The target is a PH domain-containing protein from Bacillota.

Target sequence: MGYPKFDTPEEEVKRWLNHIALICVSEEFQSLKRELESLYVKSNLDNVRITAFQDALYAFLAQEDDEDCRYQSHSC

Starting antibody Fv, with VH and VL each numbered sequentially: VH: QVQLQQSGPRLVRPSQTLSLTCAISGDSILSRFLGWSWIRQSPSRGLEWLGRTNYRSSWKDDYAVSVKSRITVNPDTSRNQFTLQLNSVTPEDTALYYCARRGIVPQFGGFAFGYWGQGTLVTVSS VL: QSALTQPASVSGSPGQSITISCTGTSSDVGRYNGVSWYQQHPDKAPKVLLYMVSKRASGVSSRFSGSKSGNTASLTISGLQAEDQADYHCSSRAWMFKAVFGGGTKLTVL

Modelled complex:
Amino acid sequence: MGYPKFDTPEEEVKRWLNHIALICVSEEFQSLKRELESLYVKSNLDNVRITAFQDALYAFLAQEDDEDCRYQSHSC
Amino acid sequence: QVQLQQSGPRLVRPSQTLSLTCAISGDSILSRFLGWSWIRQSPSRGLEWLGRTNYRSSWKDDYAVSVKSRITVNPDTSRNQFTLQLNSVTPEDTALYYCARRGIVPQFGGFAFGYWGQGTLVTVSS
Amino acid sequence: QSALTQPASVSGSPGQSITISCTGTSSDVGRYNGVSWYQQHPDKAPKVLLYMVSKRASGVSSRFSGSKSGNTASLTISGLQAEDQADYHCSSRAWMFKAVFGGGTKLTVL
């Protein structure tokens, strides 16, 4: 099976890194991250900043996945 | 600390509208990391997810296909509660109804229903 | 009706281990890391045991463990105790933040 039109591994990594960077600078992401930081401080979690960052990114990417399914197909 | 308290009538006539309320304490209905769902349970169908509402930049709703034409889940931010409205009920809608909180990040249960209301048995009968 | 398939009943003796299966599809159990398990005693609301396949909810004994392979998730209860006798439900994340439930499994501890 050939793979015409697929990115090379290097091109795929660059595209993914750019996507993450755009998410991280967005106001929606930063607002989400700040809210999680506040909640996690109140809960006495360790490593509040990185945990809030990871969870905000998780929530952001999970929502994008569901929205893509809505556009592409109902059988996701 | 987090508690979901249900209220509403337990007997509804066929063709009428079933309405239930879930009051939230210990959390805000406006939390962007949580979702608010209605789930029902009957001997013939087990647990059945009906629908949810959650807030991000706007209110987002979704419903199970089986009830989508008849259901609405409405937030009430001033009372920190949400309601189930199910129109045109039949005896097949007789069930034990639960409200539940669902997380969408690992720290809040990663899509699991971590907190449940006490349940309301609703009978649809003339 | 139920989107996920569970055995209707399972039994075991105190001290034994038992496993309850939950089979879905590539659109739910197989797609997402969002399987959860609930214990329900008579006349009580379900109580979450596990989430994200294998993570235990706060206060849940390490006797409860979970795993997933392909489209099938499993709940294992080791060291069975009398209070483990209950109904057990699995649930999976589905697209558009929907959820699907299994039909439930009645566990009897003999």
């Amino acid at each position: 099976m050939g793979y015409p039109k697929f990115d090379t591994p290097e091109e795929e990594v660059k595209r993914w890194l750019n996507h993450i960077a755009l998410i991280c600078v967005s106001e929606e992401f930063q607002s989400l991250k700040r809210e999680l930081e506040s909640l996690y401080v109140k809960s006495n979690l360790d490593n509040v900043r990185i945990t809030a960052f990871q969870d905000a990114l998780y929530a952001f990417l999970a929502q994008e996945d569901d929205e893509d399914c809505r556009y592409q197909s109902h059988s996701c | 600390q987090v508690q979901l308290q249900q209220s509403g009538p337990r007997l509804v006539r066929p063709s009428q509208t079933l309405s239930l309320t879930c009051a939230i304490s210990g959390d805000s209905i406006l939390s962007r990391f949580l979702g608010w769902s209605w789930i029902r349970q009957s001997p013939s169908r087990g647990l059945e997810w009906l629908g949810r509402t959650n807030y991000r930049s706007s209110w987002k709703d979704d419903y199970a296909v089986s009830v989508k034409s008849r259901i609405t889940v409405n937030p009430d931010t001033s009372r920190n509660q949400f309601t189930l409205q199910l129109n045109s009920v039949t005896p097949e809608d007789t069930a034990l109804y639960y409200c539940a909180r669902r997380g969408i990040v690992p720290q809040f249960g990663g899509f699991a229903f971590g907190y449940w209301g006490q349940g309301t048995l609703v009978t649809v009968s003339s | 009706q139920s989107a996920l398939t569970q055995p209707a009943s399972v039994s075991g003796s105190p001290g034994q281990s038992i496993t309850i299966s939950c089979t879905g599809t590539s659109s739910d159990v197989g797609r997402y890391n969002g399987v959860s398990w609930y214990q329900q005693h008579p006349d009580k609301a379900p109580k979450v045991l596990l989430y994200m396949v294998s993570k235990r909810a706060s206060g849940v004994s390490s006797r409860f463990s979970g795993s997933k392979s392909g489209n099938t998730a499993s709940l294992t209860i080791s060291g069975l105790q009398a209070e483990d006798q209950a109904d057990y439900h699995c649930s999976s994340r589905a697209w558009m933040f929907k959820a699907v439930f299994g039909g439930g499994t009645k566990l009897t501890v003999l």

All structures and outcomes here are computed predictions, not measurements.

## Mutant 1

In the starting design, the first incumbent, VH F33 in CDR-H1 rests against target L32, E35, L36 and L39. What does the replacement F33N do?

Result: It is predicted to impair binding. No reliable pose emerges, but a small polar amide probably suits this leucine-rich helical face poorly.

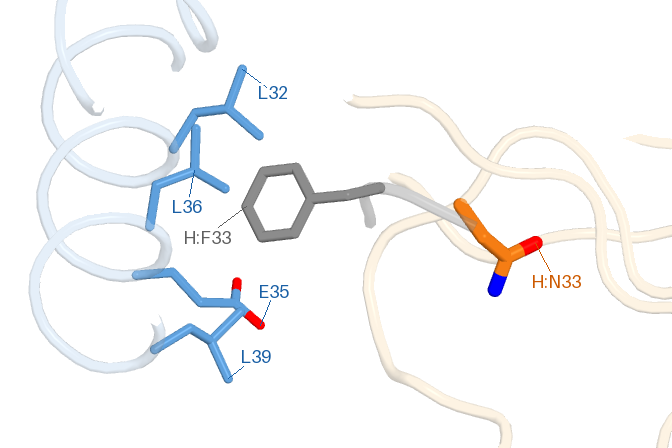
VH F33N overlaid on the incumbent's pose, with the old side chain gray, the new one orange and target L32, E35, L36 and L39 blue. In every panel, a dashed line is a polar contact in that particular model; only those that persist from model to model count as bonds in the text.

## Mutant 2

VL R31 in CDR-L1 forms a salt bridge with target D65. How does R31Y fare?

Result: The mutant is predicted to bind worse. Its placement is uncertain, though losing the positive charge beside an aspartate is a plausible cause.

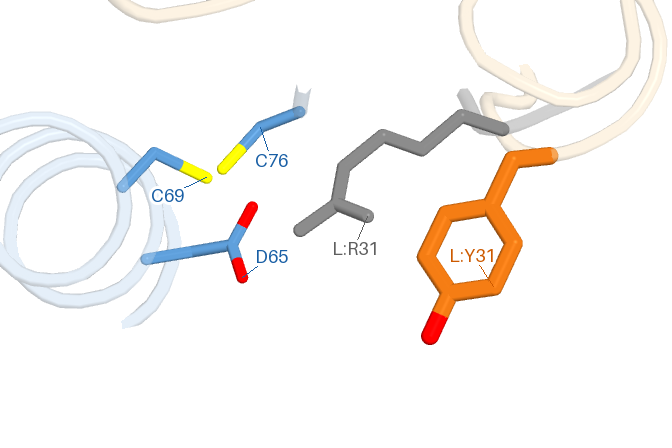
VL R31Y overlaid on the incumbent's pose, near target D65, C69 and C76.

## Mutant 3

VH R32 in CDR-H1 hydrogen-bonds to target S31, touches L32 and pairs with E35. What follows from R32T?

Result: The replacement is predicted to be deleterious. The new contacts are unresolved, but threonine is neutral and probably too short to span these partners.

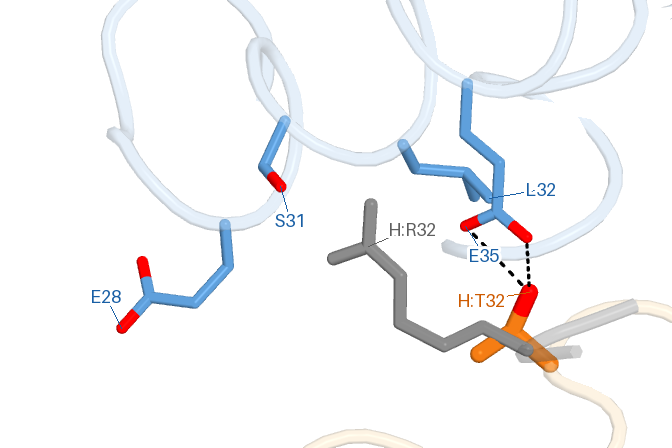
VH R32T beside target E28, S31, L32 and E35.

## Mutant 4

VH F33M puts a flexible hydrophobic chain where the ring meets target L32, E35, L36 and L39. What is the effect?

Result: It is predicted to diminish binding, and gives no dependable pose. Hydrophobicity alone seems insufficient, so the ring's shape may matter.

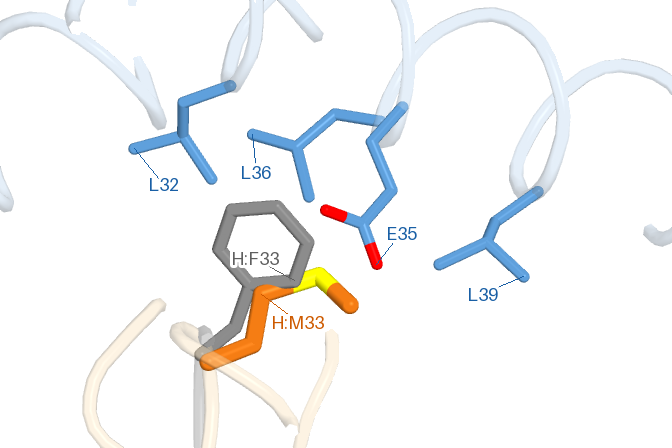
VH F33M beside target L32, E35, L36 and L39.

## Mutant 5

VH V105 in CDR-H3 lies against target D55. How does V105D compare?

Result: This mutant is predicted to bind worse. It cannot be placed with confidence, but repulsion between neighboring carboxylates is a likely reason.

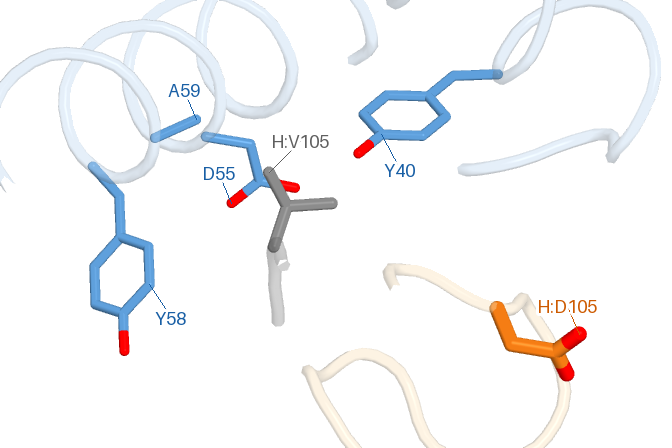
VH V105D overlaid on the incumbent's pose, near target Y40, D55, Y58 and A59.

## Mutant 6

VH V105F exchanges the same valine beside target D55 for an aromatic ring. What happens?

Result: The exchange is predicted to impair binding. The geometry is unsettled, though the ring may be too large for the space.

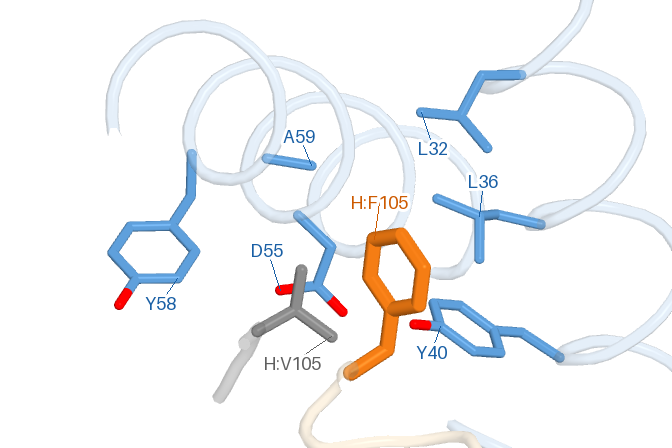
VH V105F among target L32, L36, Y40, D55, Y58 and A59.

## Mutant 7

VH V105L lengthens the side chain touching target D55 by one carbon. Does that matter?

Result: It is predicted to be deleterious, again without a trustworthy pose. Together, the three replacements suggest a preference for valine's compact, uncharged, beta-branched shape.

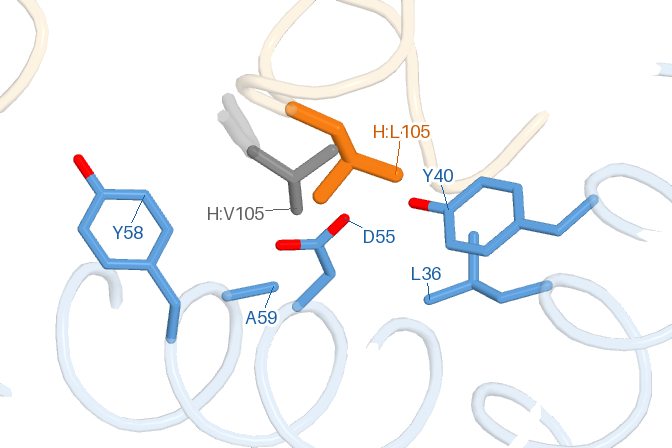
VH V105L among target L36, Y40, D55, Y58 and A59.

## Mutant 8

VH R56 in CDR-H2 makes a salt bridge with target E28 and a hydrogen bond to Q63. What does R56M do?

Result: Methionine is predicted to diminish binding. Its contacts are unclear, but it lacks arginine's charge and side-chain donors, which probably accounts for the loss.

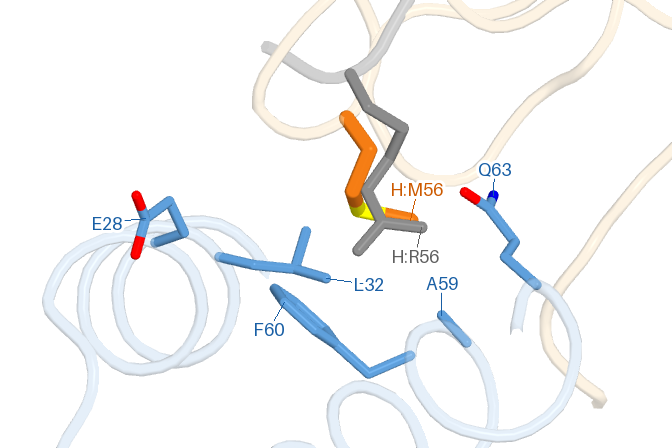
VH R56M near target E28, L32, A59, F60 and Q63.

## Mutant 9

VL Y32 in CDR-L1 only grazes target D65 and D66. How does Y32L fare?

Result: The mutant is predicted to bind worse, so the starting design remains the incumbent. No firm pose is available, and the faint original contacts do not explain the outcome.

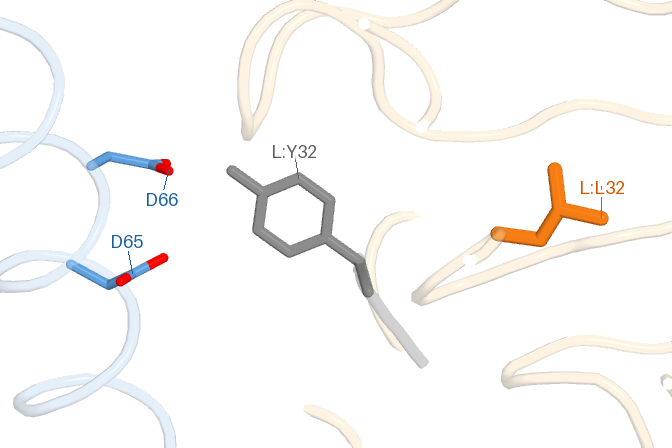
VL Y32L overlaid on the incumbent's pose, near target D65 and D66.

## Mutant 10

VL F97 in CDR-L3 leans on target Q63 and D66, and its backbone hydrogen-bonds to D66. What follows from F97R?

Result: It is predicted to improve binding and becomes the incumbent. Arginine keeps those contacts and adds a salt bridge with target D66, while VL M96 loses contact with target R70. A cation probably suits this acidic patch better than a nonpolar ring.

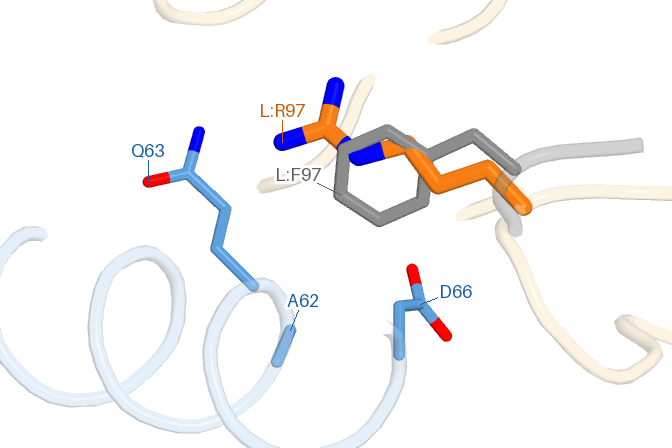
VL F97R beside target A62, Q63 and D66.

## Mutant 11

VL R97 now touches target Q63 and pairs with D66. What does R97N do?

Result: Asparagine is predicted to boost binding and is carried forward. It hydrogen-bonds to target D66 and the backbone of A62, and VH R52 gains a salt bridge with D66. Target D65 loses its salt bridge with VL R31 and its hydrogen bond with VL Y32. The short amide may fit better while letting another arginine supply the charge.

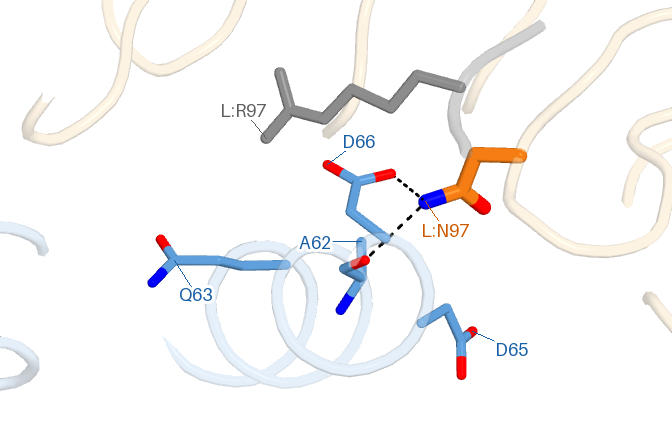
VL R97N beside target A62, Q63, D65 and D66.

## Mutant 12

VH R52 in CDR-H2 holds that salt bridge with target D66. How does R52Y compare?

Result: It is predicted to impair binding. Tyrosine finds no lasting contact, and target D66 loses its hydrogen bond with VL N97 and lies near the like-charged VH D62. Although VL R31 regains target D65, leaving D66 without its counter-charge probably costs more.

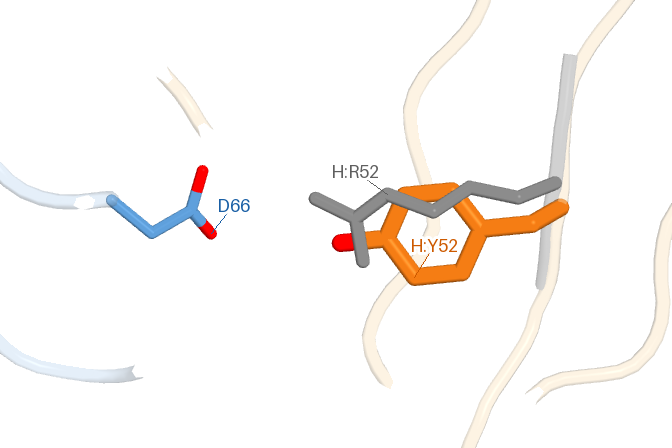
VH R52Y near target D66.

## Mutant 13

VH F111 in CDR-H3 covers target Y58 and A62. What is the effect of F111S?

Result: The mutant is predicted to bind far worse. Serine makes no stable contact, VH V105 leaves target A59, and VL N97 loses both hydrogen bonds, despite some gains elsewhere. The ring probably provides buried surface and steadies neighboring contacts.

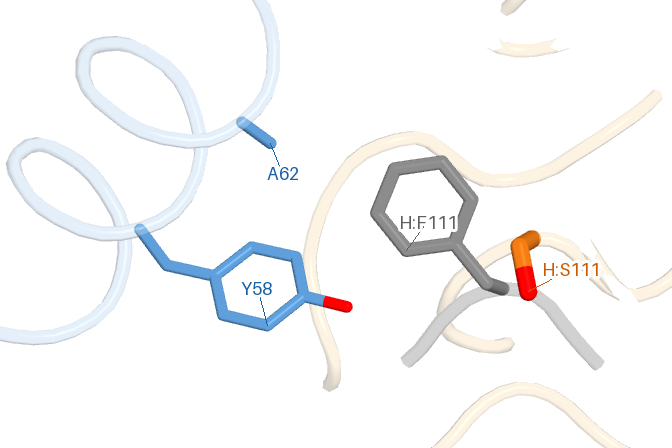
VH F111S beside target Y58 and A62.

## Mutant 14

VH Q107 in CDR-H3 sits against target Y40 and the loop residue L45. What does Q107V do?

Result: It is predicted to be strongly deleterious. Yet valine keeps both partners and adds a backbone hydrogen bond to target D55, while its neighbors gain packing. The contacts do not explain the drop.

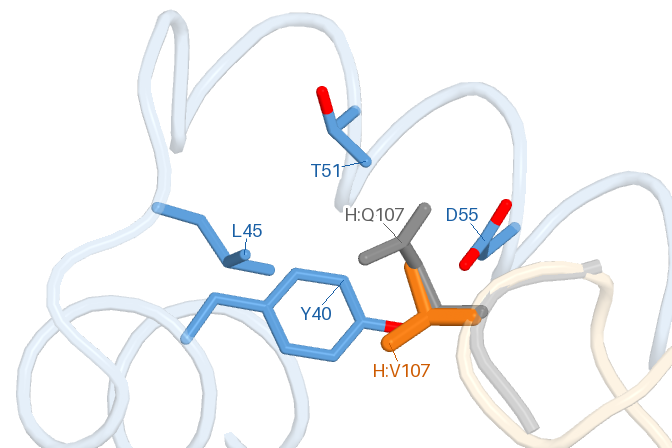
VH Q107V near target Y40, L45, T51 and D55.

## Mutant 15

VL M52 in CDR-L2 just brushes target Y58. How does M52Y fare?

Result: Tyrosine is predicted to diminish binding sharply. It packs against target Y58, and other contacts appear, including VL Y32 with target D65. These gains leave the penalty unexplained.

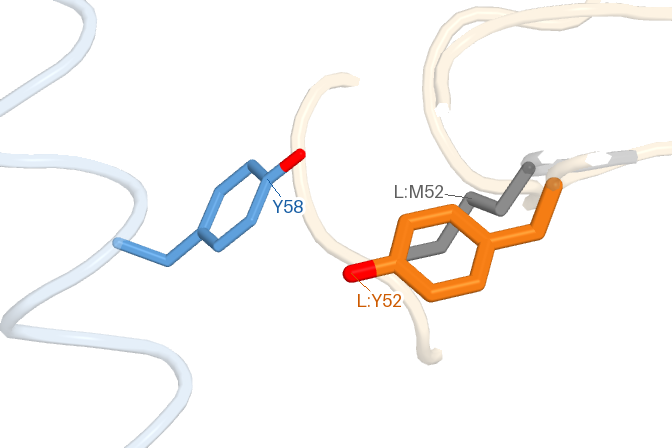
VL M52Y beside target Y58.

## Mutant 16

In the incumbent, VH F33 contacts target L32, E35, L36, L39 and A59. What happens when F33Y adds a hydroxyl?

Result: This mutant is predicted to bind worse. Tyrosine retains only target E35, L36 and L39, and VH V105 also loses target A59. Taken with asparagine and methionine, this suggests that the site prefers a wholly nonpolar ring.

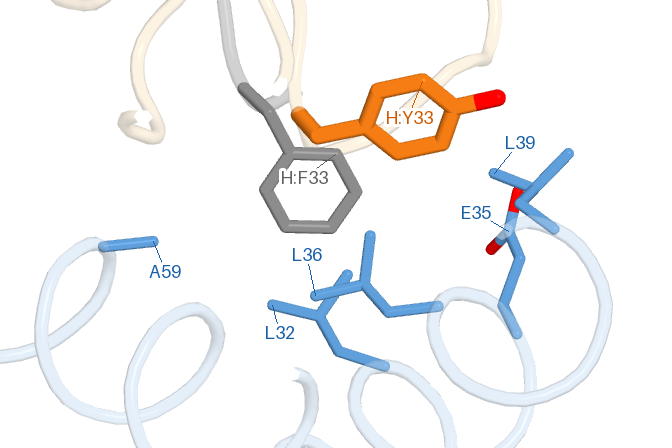
VH F33Y among target L32, E35, L36, L39 and A59.

## Mutant 17

VH P106 in CDR-H3 rests on target Y58. What follows from P106I?

Result: The replacement is predicted to impair binding severely. Isoleucine still meets Y58, and its backbone and that of VH Q107 hydrogen-bond to target D55, but VH V105 loses target A59. Proline's rigidity may matter more than the added bonds.

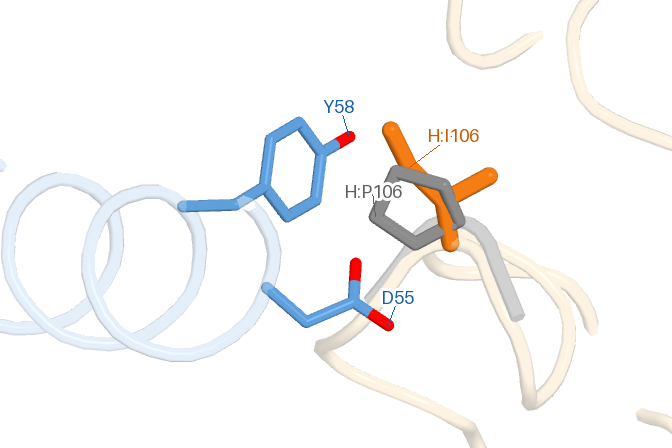
VH P106I beside target D55 and Y58.

## Mutant 18

VL M96 in CDR-L3 lies against target C69. What does M96G, which removes the side chain, do?

Result: It is predicted to be beneficial and is kept. Glycine only skims target D65, D66, C69 and C76, while the backbone of VH D61 gains a hydrogen bond to target R70. However, VH K60 loses a salt bridge with target E67, and VL N97 loses its bond to target D66. Like charges also approach: VH R52 nears target R70, and VH D62 nears target D66. These mixed changes give no clear explanation, though less bulk or a freer backbone may help the loop settle.

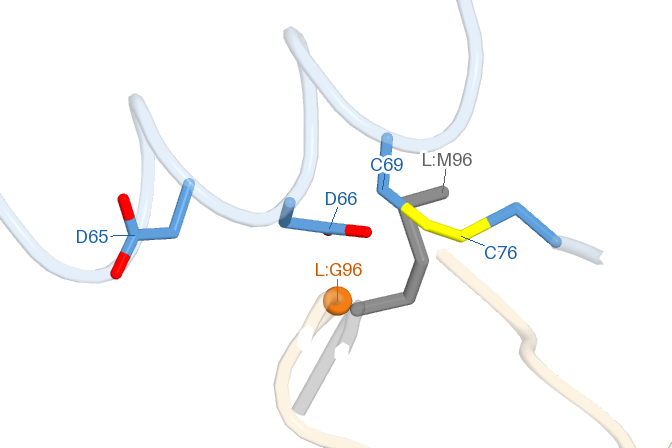
VL M96G near target D65, D66, C69 and C76.

## The resulting design

Mutant 18 is the best overall. It differs from the start by VL M96G and F97N, and is predicted to bind far better, with a confidently modelled interface.

Final sequences: VH: QVQLQQSGPRLVRPSQTLSLTCAISGDSILSRFLGWSWIRQSPSRGLEWLGRTNYRSSWKDDYAVSVKSRITVNPDTSRNQFTLQLNSVTPEDTALYYCARRGIVPQFGGFAFGYWGQGTLVTVSS VL: QSALTQPASVSGSPGQSITISCTGTSSDVGRYNGVSWYQQHPDKAPKVLLYMVSKRASGVSSRFSGSKSGNTASLTISGLQAEDQADYHCSSRAWGNKAVFGGGTKLTVL

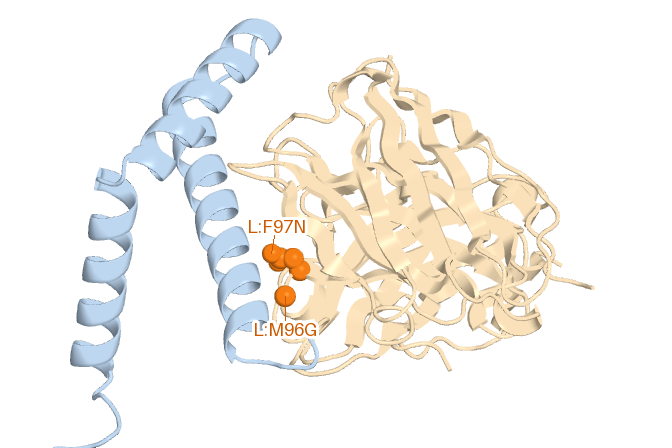
The final complex, with the target pale blue, the binder pale orange and the side chains that differ from the start as orange spheres.

## What this target wants

On the helical face from target E28 to L39, the predictions favor phenylalanine at VH 33 against the leucines, with arginines at VH 32 and 56 meeting target E35 and E28. Across target Y40, L45 and the stretch from D55 to A62, they favor keeping CDR-H3 intact: compact VH V105, rigid P106, polar Q107 and aromatic F111.

Near acidic target D65 and D66, they favor glycine at VL 96, a short polar amide at VL 97 and positive charge from VH R52. VL Y32 and R93 engage target D65 in the final model.

The predictions argue against replacing these rings or the arginines facing acidic residues, putting bulk or an acid at VH 105, and enlarging VL M52 to tyrosine. Extra contacts alone are a poor guide, since VH Q107V, VH P106I and VL M52Y all add some yet are predicted to bind far worse.